Biochemist: The target is the hydrogenase-1 expression protein HyaE from Alphaproteobacteria.

Its sequence is: MFSPLFASIIERHDYAVCDEGAVAACAAREEFSVLFLAGDADRLMESNDVAVIFPELIKAFGGRLTPIVVARESERVLQRKYRFSAFPALVFLKRGEYLGAISRVRDWADYIEEISEILGREPSEPPPFKLPGQQKGAVDAHHHEHHEHE

The starting minibinder is: EDRYIRFFLRFRRRFRRNKKARRVLHQTMLLRDEAITASDGGGDDDSRARFFRALFRLFRRFRHLLSDDDDDDDDSDGVVDDFVEFIVFVIFD

Predicted complex (target, then binder):
Amino acid sequence: MFSPLFASIIERHDYAVCDEGAVAACAAREEFSVLFLAGDADRLMESNDVAVIFPELIKAFGGRLTPIVVARESERVLQRKYRFSAFPALVFLKRGEYLGAISRVRDWADYIEEISEILGREPSEPPPFKLPGQQKGAVDAHHHEHHEHE
Amino acid sequence: EDRYIRFFLRFRRRFRRNKKARRVLHQTMLLRDEAITASDGGGDDDSRARFFRALFRLFRRFRHLLSDDDDDDDDSDGVVDDFVEFIVFVIFD
Repeated sequence: MFSPLFASIIERHDYAVCDEGAVAACAAREEFSVLFLAGDADRLMESNDVAVIFPELIKAFGGRLTPIVVARESERVLQRKYRFSAFPALVFLKRGEYLGAISRVRDWADYIEEISEILGREPSEPPPFKLPGQQKGAVDAHHHEHHEHE
Repeated sequence: EDRYIRFFLRFRRRFRRNKKARRVLHQTMLLRDEAITASDGGGDDDSRARFFRALFRLFRRFRHLLSDDDDDDDDSDGVVDDFVEFIVFVIFD
């Protein structure tokens, strides 16, 4: 269930509310999409902050971003798919493929700067849980095998 | 761009750690959004009266929160003026 504030905003702007399958179908048709994963507004004060900011972000990018609200029941499966750290979150897609994500609340200038950078990316995999240590130094044909330390 | 989002972000920053003030802000934004919807649908006199009563209740609660706040800096005058300006936006929008 969305908060009363976010439910009112969704209704006034006629935002699409999509489960996991509908997100994939809709985002694939659009050059740029932004998914809004609000989280539990009863526990997360920031959920309503982003709900207020969201329409202004859509306006600020001049119609380049197709807004998609994620249905509450699909939020966790999409968190696992896109590997963002916390709710509320915005996930940016190009033709349905991952560009980047913003978790929690940002100041306005930070939103503008971060989103502008994200929209210039090429589609990629979401970040891994942890980056494996990569052996630096000699990058040649007989790169040192890692010795098990333990 | 929009003056109300500038006010919203300024108010939110000022009261980042005051959950009661932030709830008042969220309730004010809800009232604003509902007033926009009602205006589009041709609201009646009862709807407008309910809206103004709710808005005045929130304004009184906000004033009470400011009088109880330990942050007694003169900068609070600017926040009160910003909230009054926001109320004016809600009324005229």

Structural biologist: Every structure and binding effect discussed here is predicted, and none is measured.

Biochemist: What does the first step, I5K+R23Y+D33N, do to the binder?

Structural biologist: It is strongly disfavored by the calculation, so the start remains the running best. Originally, I5 in helix 1 rests against target V52, I53 and E56. In helix 2, R23 meets target M45, and D33 forms a salt bridge with target R12. The mutant cannot be placed reliably. Burying a charge or losing that bridge could be responsible.

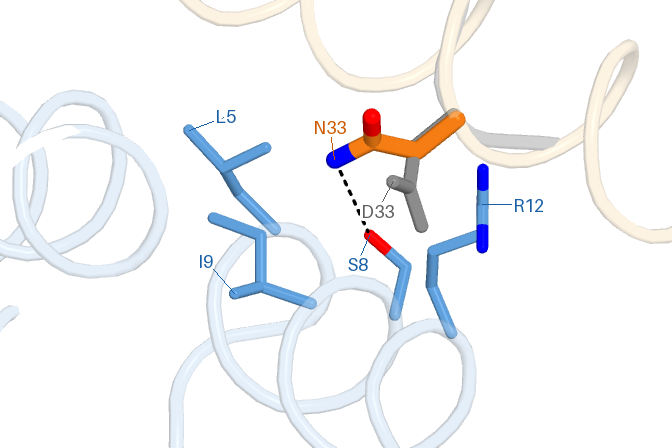
D33N with target L5, S8, I9 and R12; close-ups show old side chains gray, new ones orange and target residues blue. Here and below, any dashes link polar atoms that lie close in one sampled model; the text goes by what most predictions agree on, which may be fewer bonds.

Biochemist: How about R3E+R10K+I36Q?

Structural biologist: The calculation disfavors it. Binder positions 3 and 10 have no lasting target contact before or after. Q36 in helix 2 stays against target R12 and adds a hydrogen bond, so the contacts don't explain the decline.

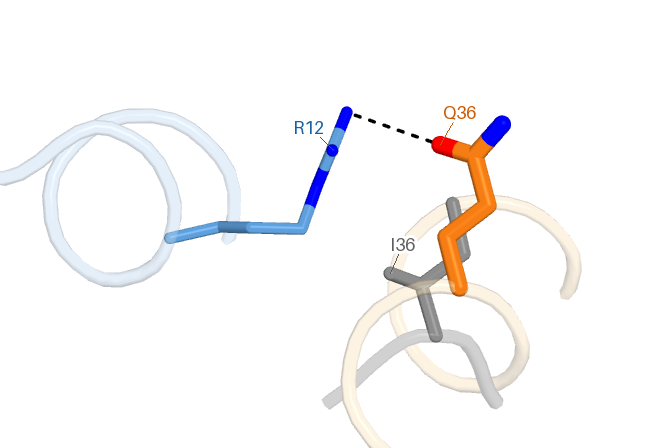
I36Q beside target R12.

Biochemist: And R6Q+F8Y+R22Q?

Structural biologist: This is favored and becomes the running best. In helix 1, Q6 gains contact with target W108, while Y8 keeps its ring against target D49 and V52 and adds a hydrogen bond to D49. Q22 in helix 2 retains target M45 but loses the salt bridge to D49. The gains may outweigh that loss, though no mutation is isolated.

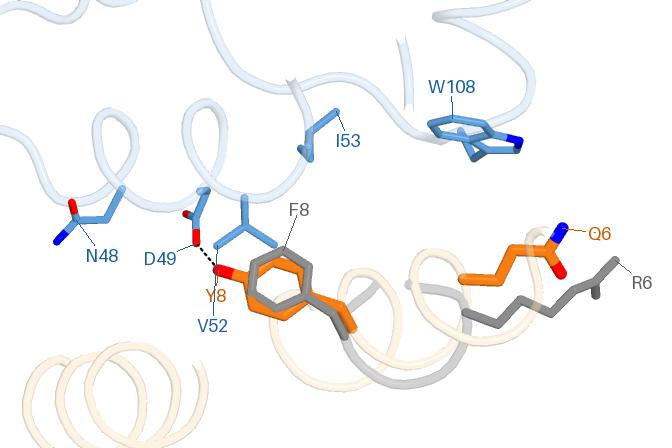
F8Y and R6Q with target D49, V52 and W108.

Biochemist: What does K19R do?

Structural biologist: The calculation is about neutral, so lysine stays. Arginine at this helix 2 position turns a glancing contact with target M45 into a fuller one, without evident benefit.

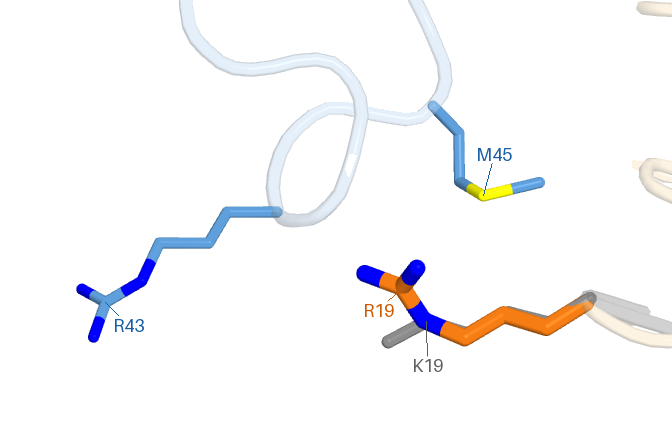
K19R near target R43 and M45.

Biochemist: What about M29I+E34T+I36W, all in helix 2?

Structural biologist: It is strongly disfavored. I29 still meets target L5 and V52, but T34 loses a faint contact with target S8, and W36 leaves target R12. Binder D33 also loses its packing against target S8, I9 and R12. Added contacts with target M45 and L5 apparently cannot compensate.

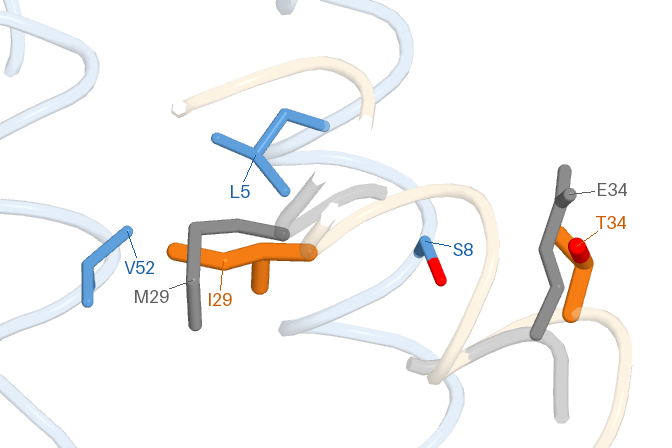
M29I and E34T with target L5, S8 and V52.

Biochemist: How does D2V+R14A+T37S fare?

Structural biologist: The calculation favors it, making it the running best. In helix 1, position 2 loses a marginal contact with target W108, and position 14 remains unengaged. Position 37 in helix 2 grazes target R12 either way. These contacts leave the gain unexplained.

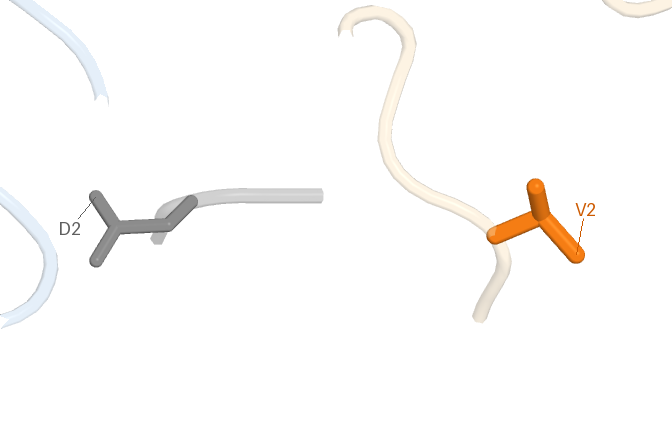
D2V, with the old binder laid onto the new pose and no target residue close enough to draw.

Biochemist: And K19R on this background?

Structural biologist: Here it is favored and carried forward. Arginine again lies against target M45, which lysine only skims. Its broad guanidinium group may suit the methionine surface, but the same contact change was neutral earlier, so the benefit seems to depend on the surrounding sequence.

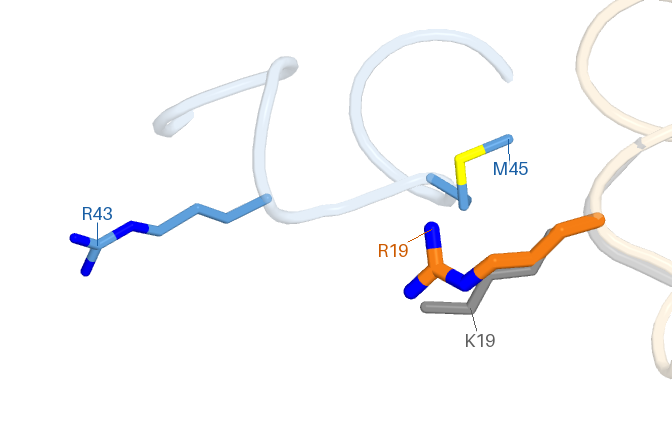
K19R alongside target R43 and M45.

Biochemist: What happens with R53A?

Structural biologist: The calculation has no real preference, so R53 stays. Neither side chain at this helix 3 position steadily contacts the target.

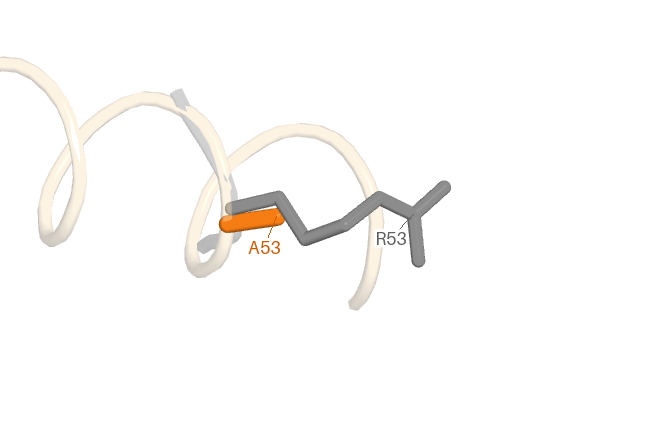
R53A, with no target residue near enough to show.

Biochemist: What about M29I+D33S+I36A?

Structural biologist: That is disfavored. I29 keeps target L5 but loses V52. S33 only brushes target S8 and R12, giving up aspartate's hydrogen bond and salt bridge, and A36 no longer reaches that arginine. The shorter side chains probably loosen helix 2's hold.

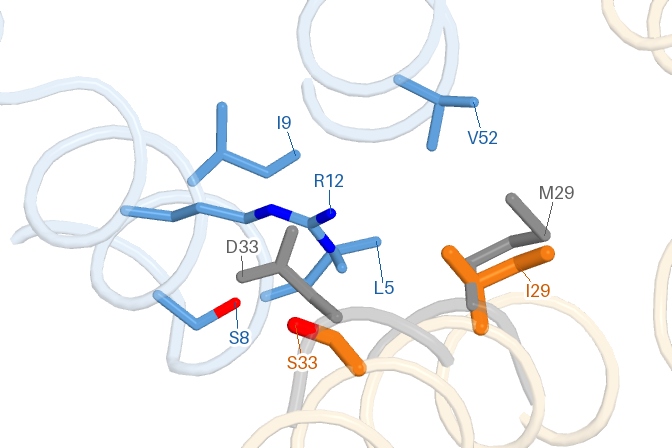
D33S and M29I with target L5, S8, I9, R12 and V52.

Biochemist: And D40A?

Structural biologist: The prediction is essentially unchanged, and D40 is retained. This position lies farther along helix 2, without a steady target partner as either residue.

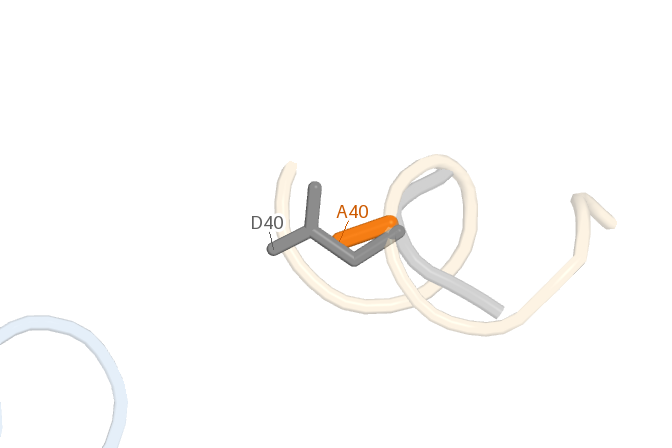
D40A, with no target residue within drawing range.

Biochemist: How does R12H+I36Q+D68Q come out?

Structural biologist: It is disfavored by the calculation. The binder's own R12, in helix 1, forms salt bridges with target E46 and D49. Histidine keeps contact with target V105 and hydrogen-bonds to D49, but is mostly uncharged and loses the bridges. Q36 only grazes target R12, while loop position 68 stays unengaged. Lost charge pairing is a plausible contributor.

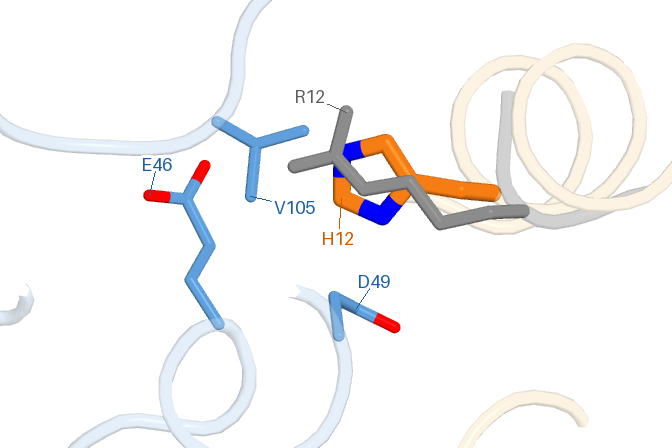
Binder R12H with target E46, D49 and V105.

Biochemist: What about Q6L+L9E+R12N in helix 1?

Structural biologist: The calculation strongly disfavors it. L6 preserves contact with target W108. Binder L9, however, sits against hydrophobic target I53 and W108, whereas E9 leaves them and brings its negative charge near target D107. N12 replaces the salt bridges with a hydrogen bond to target D49. Both changes look costly.

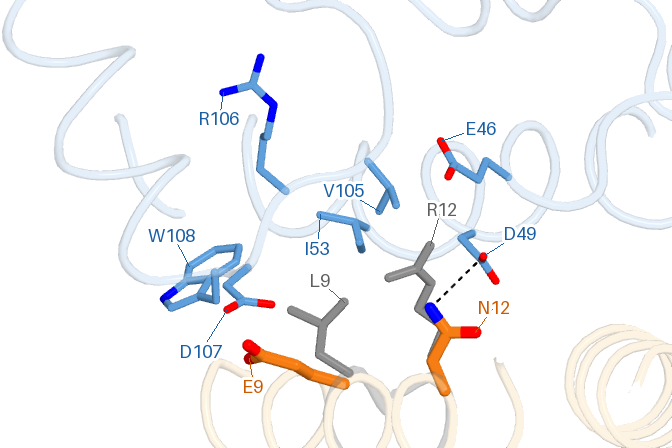
L9E and R12N with target E46, D49, I53, D107 and W108.

Biochemist: And E1F+Q6N+M29L?

Structural biologist: This is heavily disfavored. F1 at the binder's tip loses a faint contact with target E56, and the shorter N6 scarcely reaches target W108. L29 retains target L5 and V52. Elsewhere, binder I5 loses target V52 and D33 loses packing against target S8. Poorer fit may outweigh new hydrogen bonds from binder Y4 and H26.

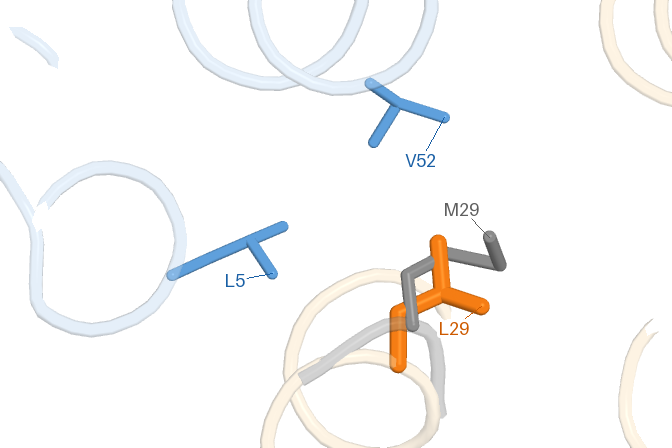
M29L with target L5 and V52.

Biochemist: What does E1R+I5V+M29Q give?

Structural biologist: It is disfavored by a wide margin. R1 makes no steady contact, and the smaller V5 loses target V52. Q29 still meets target L5 and V52, but its polar amide probably suits them less than methionine does. Binder Y4 and D33 also lose packing against target E56 and I9, respectively.

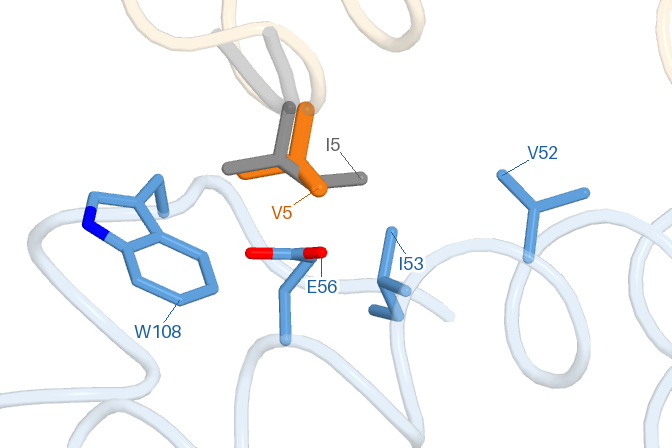
I5V with target V52, I53, E56 and W108.

Biochemist: What about M29I alone?

Structural biologist: The calculation disfavors it. Methionine spans target L5 and V52, while isoleucine here reaches only L5. Binder H26 gains target L5, but D33 loses target I9. With the mutation isolated, methionine's long, flexible chain appears to fit better than a shorter, branched one.

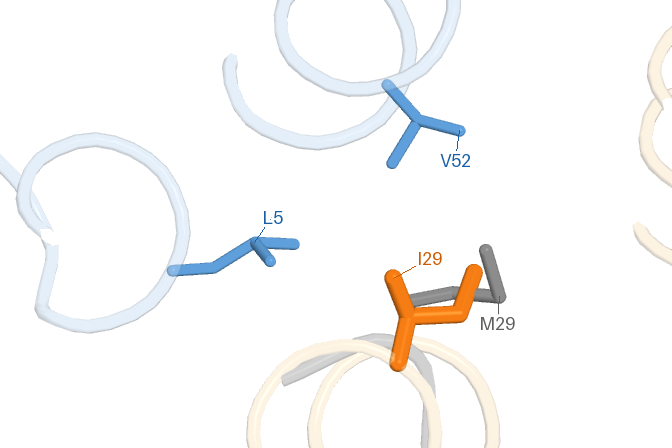
M29I with target L5 and V52.

Biochemist: And D33W?

Structural biologist: It is strongly disfavored, and no dependable binding arrangement emerges. Aspartate hydrogen-bonds to target S8, nestles against I9 and pairs with target R12. Tryptophan removes the charge and adds bulk that this polar site probably cannot accommodate.

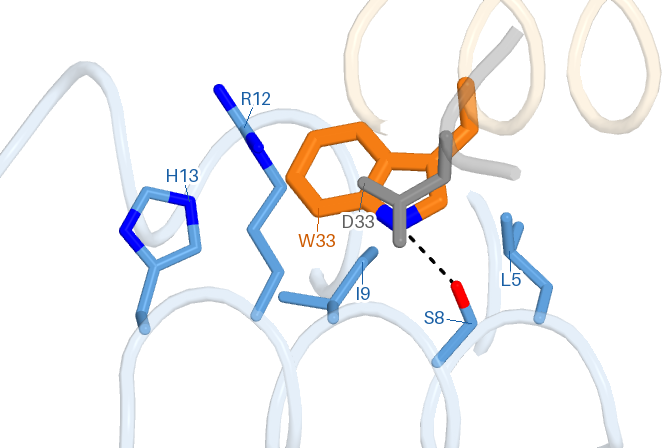
D33W with target S8, I9, R12 and H13.

Biochemist: How does V2L+Y8F+H26Y fare?

Structural biologist: The calculation disfavors it sharply. V2 contacts target W108 in the running best, as does L2. Y26 in helix 2 adds contacts, including target L5 and a hydrogen bond to the M45 backbone. However, F8 loses the hydrogen bond to target D49, binder Q6 and L9 lose target W108, and L9 also loses I53. Helix 1's losses may outweigh helix 2's gains.

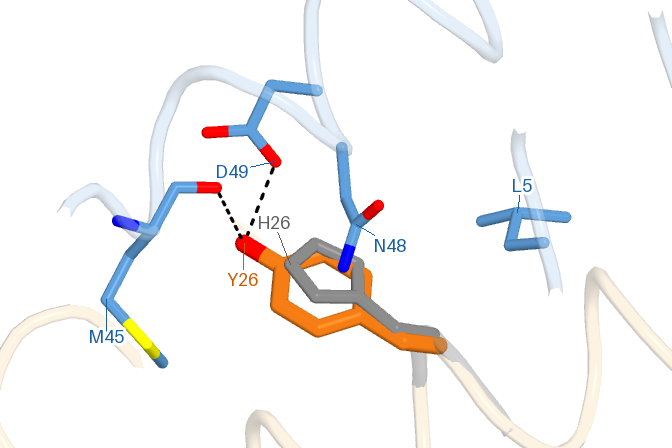
H26Y with target L5, M45, N48 and D49.

Biochemist: What about Q6R+R12Q+L30I?

Structural biologist: It is disfavored. R6 loses target W108. Binder Q12 hydrogen-bonds to target D49 but gives up the salt bridges and target V105. In helix 2, I30 keeps target L5 but loses P4, and D33 loses packing against target S8 and I9. Any of these could contribute.

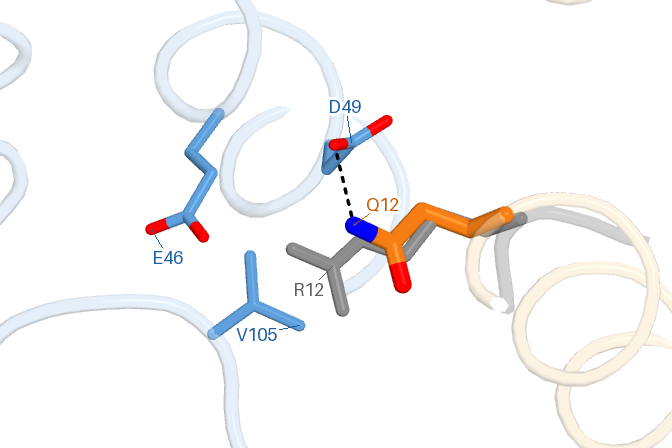
Binder R12Q with target E46, D49 and V105.

Biochemist: Which design is best overall?

Structural biologist: The one carrying D2V+R6Q+F8Y+R14A+K19R+R22Q+T37S. The calculation strongly favors it over the start, and its interface is confidently predicted.

Its sequence is: EVRYIQFYLRFRRAFRRNRKAQRVLHQTMLLRDEAISASDGGGDDDSRARFFRALFRLFRRFRHLLSDDDDDDDDSDGVVDDFVEFIVFVIFD

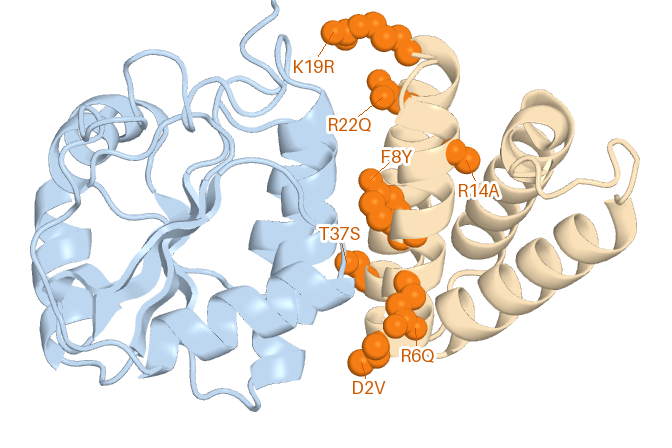
The final complex, with the target pale blue, the binder pale orange and side chains that differ from the start as orange spheres.

Biochemist: What does this target want from a binder?

Structural biologist: The predictions favor two helices that cover hydrophobic patches and pair with nearby charges. On helix 1, they favor hydrophobic I5 and L9 against the target's V52, I53 and W108 patch, and positive R12 facing target E46 and D49. Q6 reaching target W108 and Y8 hydrogen-bonding to D49 belong to a favored combination, though neither is assessed alone.

On helix 2, they favor flexible M29 across target L5 and V52, and small, acidic D33 beside target S8 and R12. R19 against target M45 helps in the later background. Binder H26, L30 and I36 complete this face, meeting target D49, P4 and R12, respectively.

The predictions argue against isoleucine at binder position 29 and tryptophan at 33. Less directly, combined mutations argue against charges at 5 or 9, neutral replacements at 12 or 33, and replacing I36. An added contact need not improve predicted binding, especially when others are lost elsewhere.